Fitting a helical minibinder to an ABM domain-containing protein

The site on this ABM domain-containing protein posed a problem of mixed chemistry. Its largely helical surface placed methionine, isoleucine and leucine among glutamates and arginines, so a binder covering the nonpolar side chains also had to accommodate charges that are costly to remove from water. All structures and binding outcomes described here were computed rather than measured.

The target sequence was: MSQDRLEESTVEESAVEKSSEGESSASVADGLARTPQPPYYAVIFTSLKAEYGHGYAEMAERMLELAAQQPGFLGVESAREQLGITVSYWASREAIAAWKANIEHREAQRLGRERWYSAFRTRICRVEREYGMSG

The starting binder, of 87 residues, was: SLSDKQIRQALDRMARIAKEEGLDNEKAVDKIFDILASMSIKDLKRLKKELERRKKKAGKKERQDLKKIIKGTKMMIFIKEMEEANQ

Predicted starting complex, target first:
Amino acid sequence: MSQDRLEESTVEESAVEKSSEGESSASVADGLARTPQPPYYAVIFTSLKAEYGHGYAEMAERMLELAAQQPGFLGVESAREQLGITVSYWASREAIAAWKANIEHREAQRLGRERWYSAFRTRICRVEREYGMSG
Amino acid sequence: SLSDKQIRQALDRMARIAKEEGLDNEKAVDKIFDILASMSIKDLKRLKKELERRKKKAGKKERQDLKKIIKGTKMMIFIKEMEEANQ
């Protein structure tokens, strides 16, 4: 569980399950993405793991690194028990589409579909409003 | 193991797909994925060397495409090495 970093929930669609880059955009140093003022987009990936899990943590770490380099990436949050949930945040639908078309990401998505997930669902949402409490 | 000619043919096919269909096109990228996935680790490394050579002589637009294909080739090598190490 500790090494999962909830990566498996994002390998198929965004391949980012844990912390985002903090330097150029939102950080997850405290576990919550620090997104800019809405509007922006959220890609919600929910998944159930298959029995085979070899290589998942390695690939998820690589995908996080790549996603953090993508134009328009704003951050990511994830958690997993039996159900994995990863939410990645993006500045635009175009950024999401570019990431989805990224060769390296598609390679990881194919591997995830074939090896790591027994079921998954992706939802793309526009974030209209946010509010919260600082930690 | 593929011949040198077959390696160049694979490169030419991927470069043509990138030029004609665009690497922002998911279906085009999937075609390139299929080519890379069909190759052994040894042949992928040979392909990578040939891609680097071609990139050095390419114009701006083709150079950008080849950079992305090289990244895909490196990722496929990583995937295959990871899977092989755990067999």

The binder met the target with its second and fourth helices. Each mutant was made from the best design so far and compared with it, and its mutations were carried forward only if it came out ahead.

The first mutant, D to S at position 34 with E to D at position 83, was predicted to diminish binding greatly. D34 had formed a salt bridge with target R110, and E83 with target R115. Lost charge or shorter reach could have broken these pairings, but no reliable pose emerged to show it.

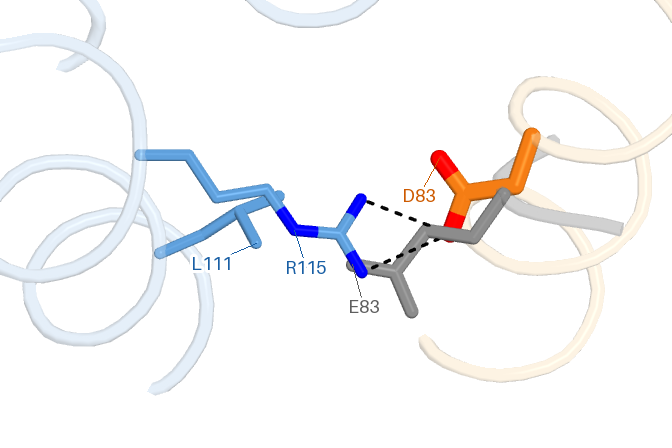
E to D at binder position 83, with the old side chain in gray, the new in orange, and target L111 and R115 in blue. Each close-up shows one of several predicted models, with close polar atoms joined by dashes; the text goes by what most predictions agree on, which may be fewer bonds.

Changing K to Q at position 68 made the modelled interaction weaker. Either residue, on the fourth helix, only grazed target I103. Elsewhere, binder F33 gained contact with that isoleucine, while binder E26 lost its packing against target K100 and A101 and its salt bridge to R106, suggesting an indirect effect.

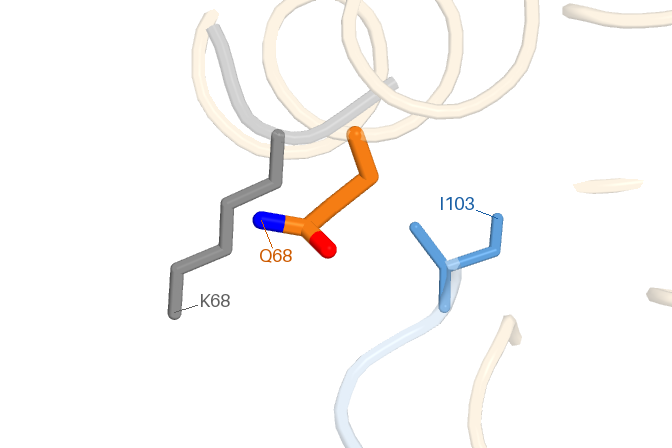
K to Q at binder position 68, beside target I103.

F to E at position 33 with M to S at position 82 came out far behind in the prediction. F33 had rested against target E107 and R110, and M82 against target G55. The mutant could not be placed reliably, perhaps because it lost nonpolar surface and brought an acid near target E107.

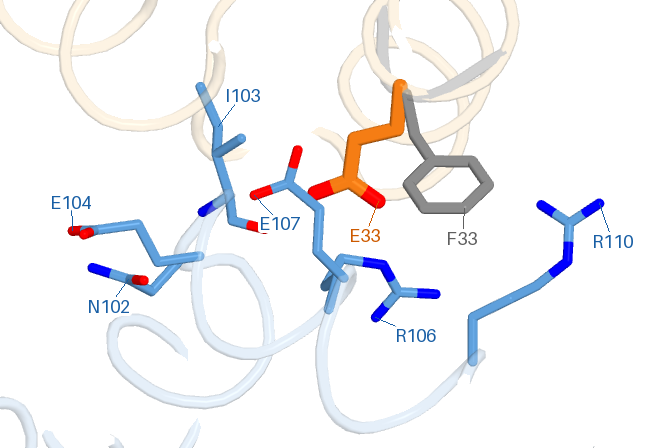
F to E at binder position 33, laid onto the earlier pose near target I103, E107 and R110.

The modelled interaction also became much weaker with F to R at position 33 and K to H at position 71. The binder gave up its aromatic ring beside target R110 and the lysine that had lain against target E104. Repulsion between arginines was plausible, although the pose was too uncertain to tell.

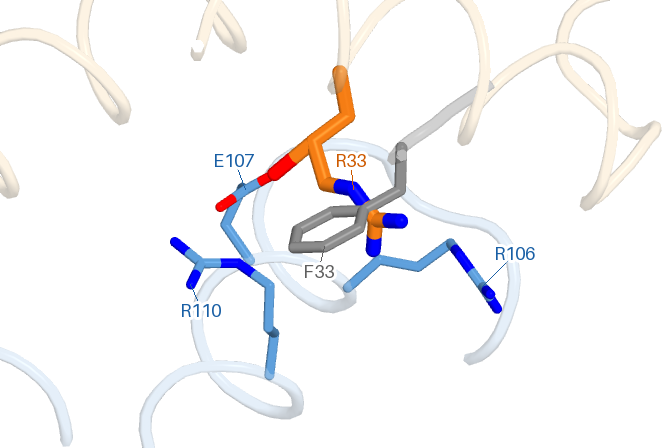
F to R at binder position 33, with target R106, E107 and R110.

Combining K to L at position 71 with N to Q at position 86 was predicted to diminish binding sharply. K71 had touched target E104, and N86 had hydrogen-bonded to H54 in a target loop. Without a dependable pose, the new contacts could not be read.

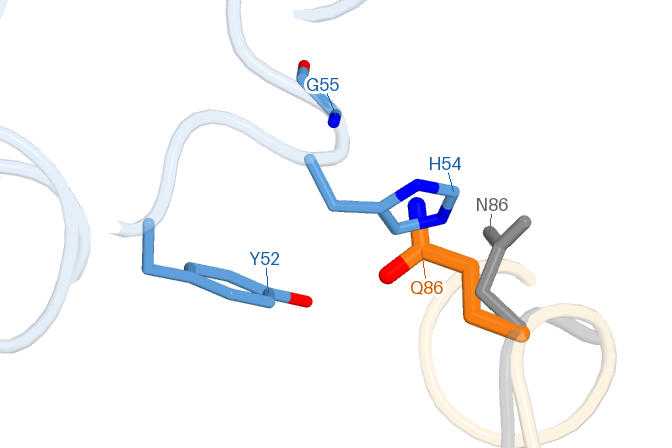
N to Q at binder position 86, laid onto the earlier pose near target Y52, H54 and G55.

On its own, N to Q at position 86 came out behind in the prediction. Glutamine kept the hydrogen bond and packing with target H54, so the contacts did not explain the decline. This milder loss suggested that L71 had contributed to the preceding result, possibly by removing positive charge near target E104.

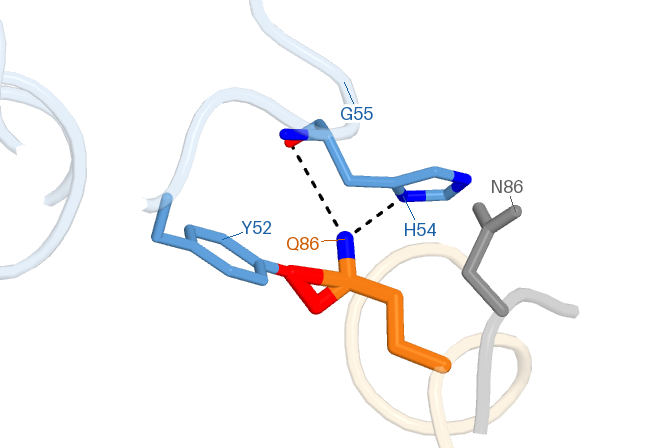
N to Q at binder position 86, with target Y52, H54 and G55.

With K to N at position 71 and M to K at position 75, the modelled interaction grew far weaker. M75 had nestled among target M59, R62, M63, E104 and E107. Burying a charge beside those methionines was probably costly, but the pose was unresolved and the loss of K71 may also have mattered.

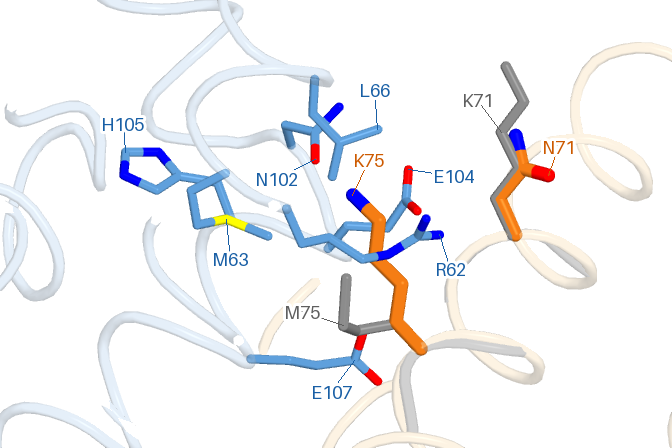
M to K at binder position 75 and K to N at position 71, laid onto the earlier pose near target R62, M63, E104 and E107.

D to M at position 24 with E to V at position 26 was predicted to boost binding. In a binder loop, D24 had only brushed target A101, whereas M24 packed against target A98. V26 retained the glutamate's packing with target K100, A101 and R106 without its salt bridge to R106. Nonpolar side chains apparently suited this alanine-bearing edge, and both mutations entered the best design so far.

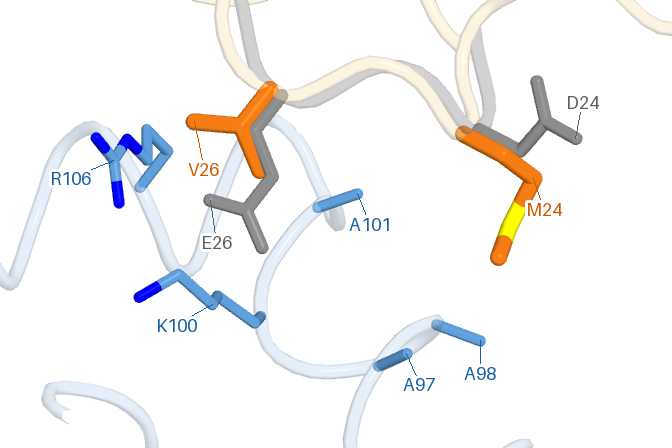
D to M at binder position 24 and E to V at position 26, with target A98, K100, A101 and R106.

The next mutant, M to F at position 75, came out far behind in the prediction. The ring kept contact with target M59, E104 and E107 and added M63. However, binder D30 now lay near the like-charged target E107, and binder L23, M24 and V26 lost contact with target I103, A98 and K100, respectively. Fresh packing elsewhere apparently did not compensate.

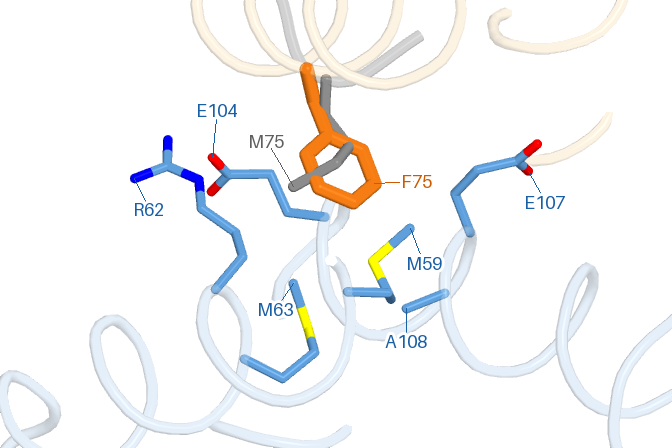
M to F at binder position 75, among target M59, M63, E104 and E107.

L to D at position 23 and V to F at position 29 together made the modelled interaction much weaker. Both original residues had touched target I103, and V29 also met target R106. No trustworthy pose remained; a charge beside isoleucine or crowding by the ring could have been responsible.

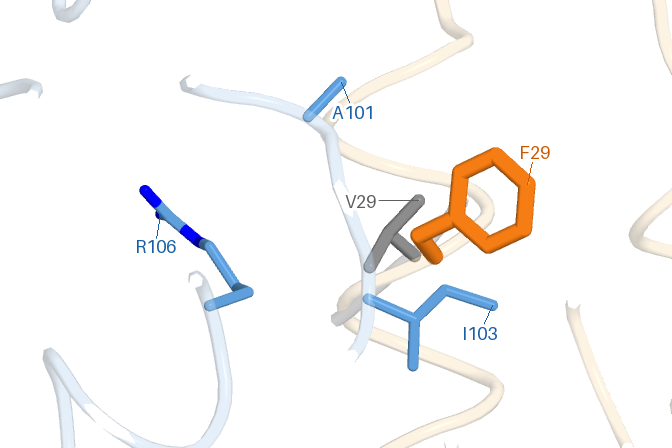
V to F at binder position 29, laid onto the earlier pose near target A101, I103 and R106.

Pairing M to D at position 24 with D to Q at position 30 was predicted to diminish binding severely. The mutations removed the methionine lying against target A98 and the acid paired with target R106. Either loss might have mattered, and the mutant's placement was uncertain.

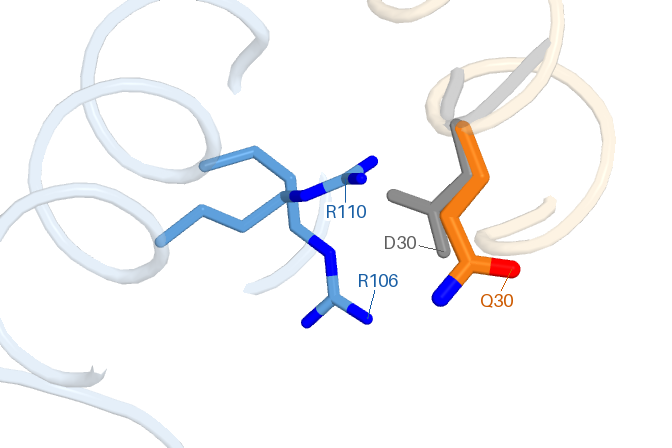
D to Q at binder position 30, laid onto the earlier pose near target R106 and R110.

The prediction put V to T at position 29 with E to A at position 83 far behind. Threonine introduced a hydroxyl where valine had met target I103 and R106, and alanine could not maintain the salt bridge to target R115. Both were plausible costs, although no convincing complex was obtained.

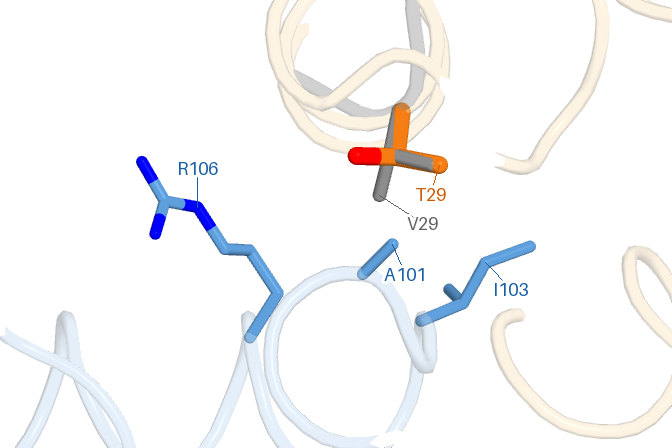
V to T at binder position 29, laid onto the earlier pose near target A101, I103 and R106.

When M to F at position 75 was joined by M to Q at position 76, the modelled interaction became stronger, and both were kept. F75 again met target M59, M63, E104 and E107. M76 had leaned on target E107, whereas Q76 made no lasting contact, and binder D30 gained packing against target R110. Since F75 alone had fared poorly, Q76 made the difference in this background, perhaps by leaving the ring room to settle.

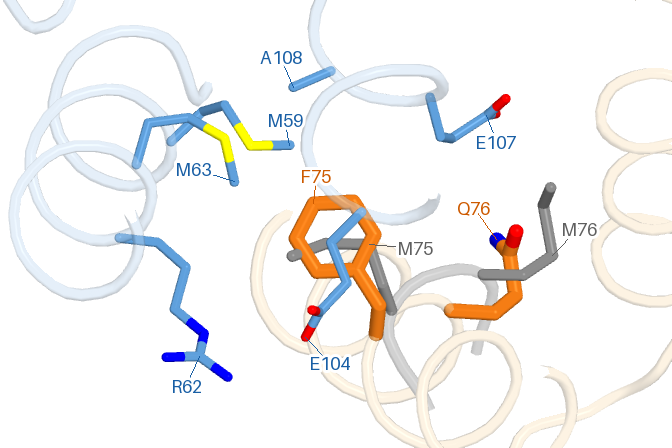
M to F at binder position 75 and M to Q at position 76, with target M59, M63, E104 and E107.

F to M at position 75 with M to W at position 82 came out far behind in the prediction. M75 kept the ring's partners and added target R62. W82 met target H54, G55 and L111, where methionine had met G55 and E58, and the binder shifted. The bulky indole may have displaced it, though the loss of F75 could not be separated out.

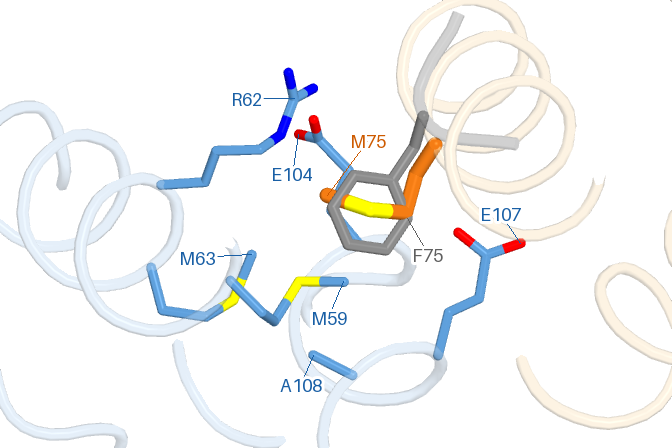
F to M at binder position 75, among target M59, R62, M63, E104 and E107.

K to Q at position 68 was tried again and this time was predicted to boost binding, so it was retained. Glutamine, like lysine, scarcely reached target I103, but binder M82 gained packing against target M59. The local contacts did not explain the reversal, which seemed to depend on the mutations adopted in between.

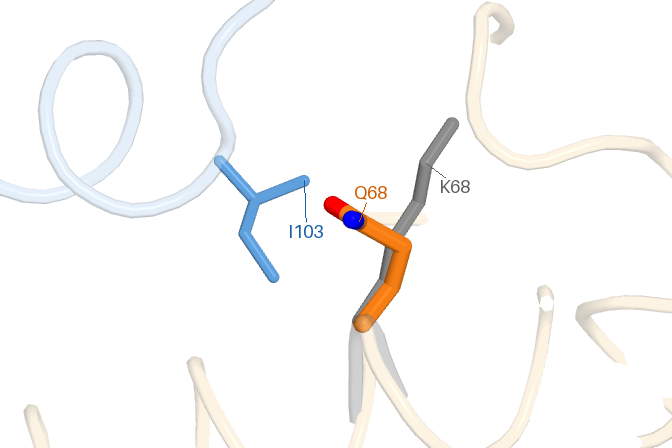
K to Q at binder position 68, next to target I103.

E to L at position 83 with N to Q at position 86 weakened the modelled interaction. L83 traded the salt bridge to target R115 for packing and gained a backbone hydrogen bond to target H54. Q86 still touched that histidine but lacked the asparagine's hydrogen bond to target E58. The lost polar contacts probably outweighed the gains.

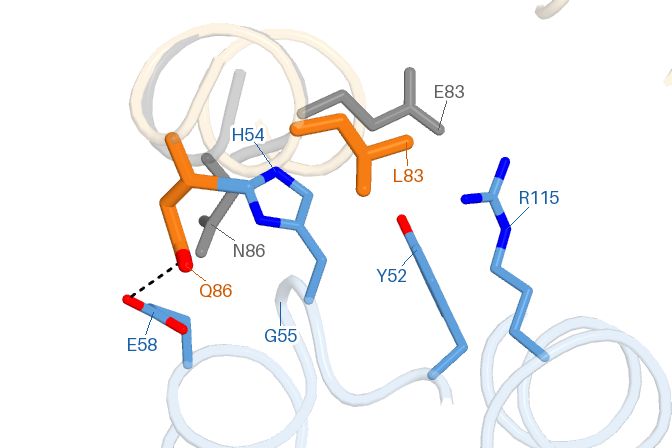
E to L at binder position 83 and N to Q at position 86, with target H54, E58 and R115.

Binding was predicted to diminish greatly with D to K at position 30 and Q to H at position 76. D30, though close to target E107, had formed a salt bridge with target R110, while Q76 had no regular partner. Lysine may have repelled the arginine, but there was no credible pose, and an effect of histidine remained possible.

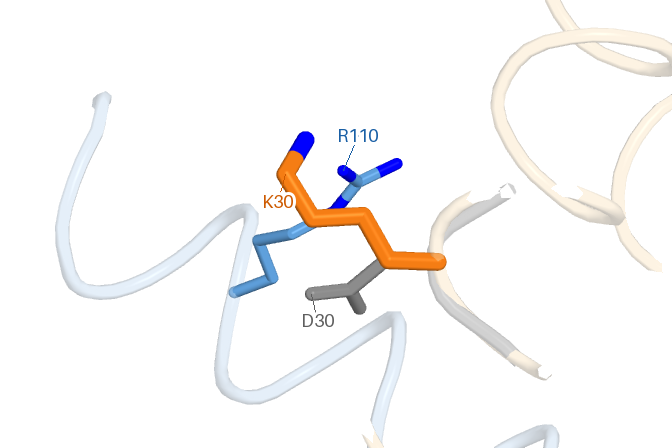
D to K at binder position 30, laid onto the earlier pose near target R110.

N to D at position 25 left predicted binding about the same and was not adopted. This loop asparagine had only skimmed target R106, and aspartate made no persistent contact, consistent with a peripheral position.

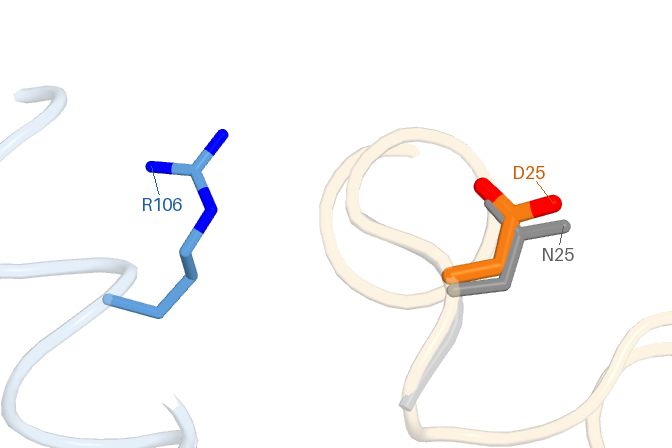
N to D at binder position 25, with target R106.

The mutant with F to Y at position 78 and M to F at position 82 came out far behind in the prediction. F78 had covered target E58, M59 and R62, and M82 had fitted among target G55, E58, M59 and W116. An added hydroxyl or a rigid ring may have been hard to accommodate, but the binder could not be positioned with confidence.

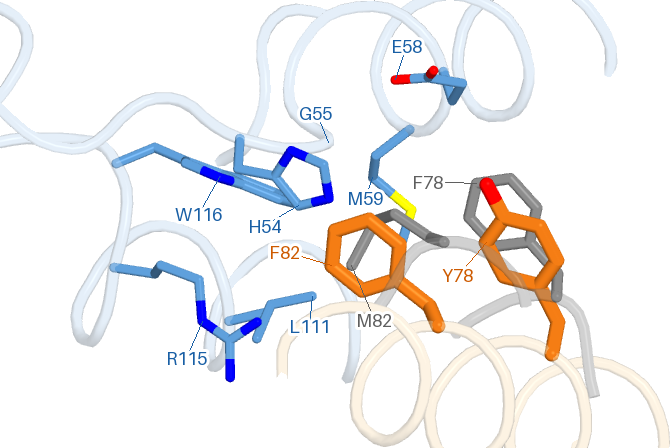
F to Y at binder position 78 and M to F at position 82, with target G55, E58, M59 and W116.

The best design overall carried M24, V26, Q68, F75 and Q76. It came out far ahead of the starting binder in the prediction, with a confidently modelled interface.

Its sequence was: SLSDKQIRQALDRMARIAKEEGLMNVKAVDKIFDILASMSIKDLKRLKKELERRKKKAGKKERQDLKQIIKGTKFQIFIKEMEEANQ

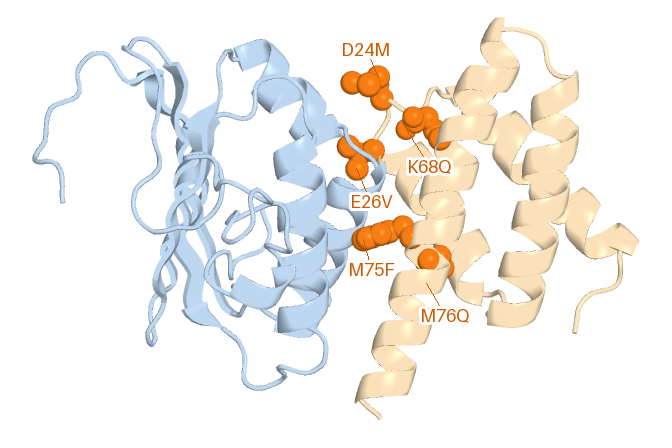
The final complex, with the target in pale blue, the binder in pale orange and side chains that differ from the start as orange spheres.

Overall, the predictions favored nonpolar packing bordered by acids facing the target's arginines. On the binder's fourth helix, aromatic F75 and F78 and flexible M82 covered the region around target M59, and I79 met target L111. On the second, V29 and F33 covered target I103, with nonpolar M24 and V26 at the neighboring edge. Binder D30 and D34 paired with target R110, binder E83 with target R115, and the short amide of binder N86 with target E58. F75 was favored only alongside Q76, and Q68 only in the later background.

The predictions argued against charge at binder positions 23, 33 and 75, large rings at 29 and 82, a longer amide at 86, and replacement of K71 or the acids at 30, 34 and 83. Most of these cautions came from paired mutations, so they applied more firmly to the combinations than to any single residue.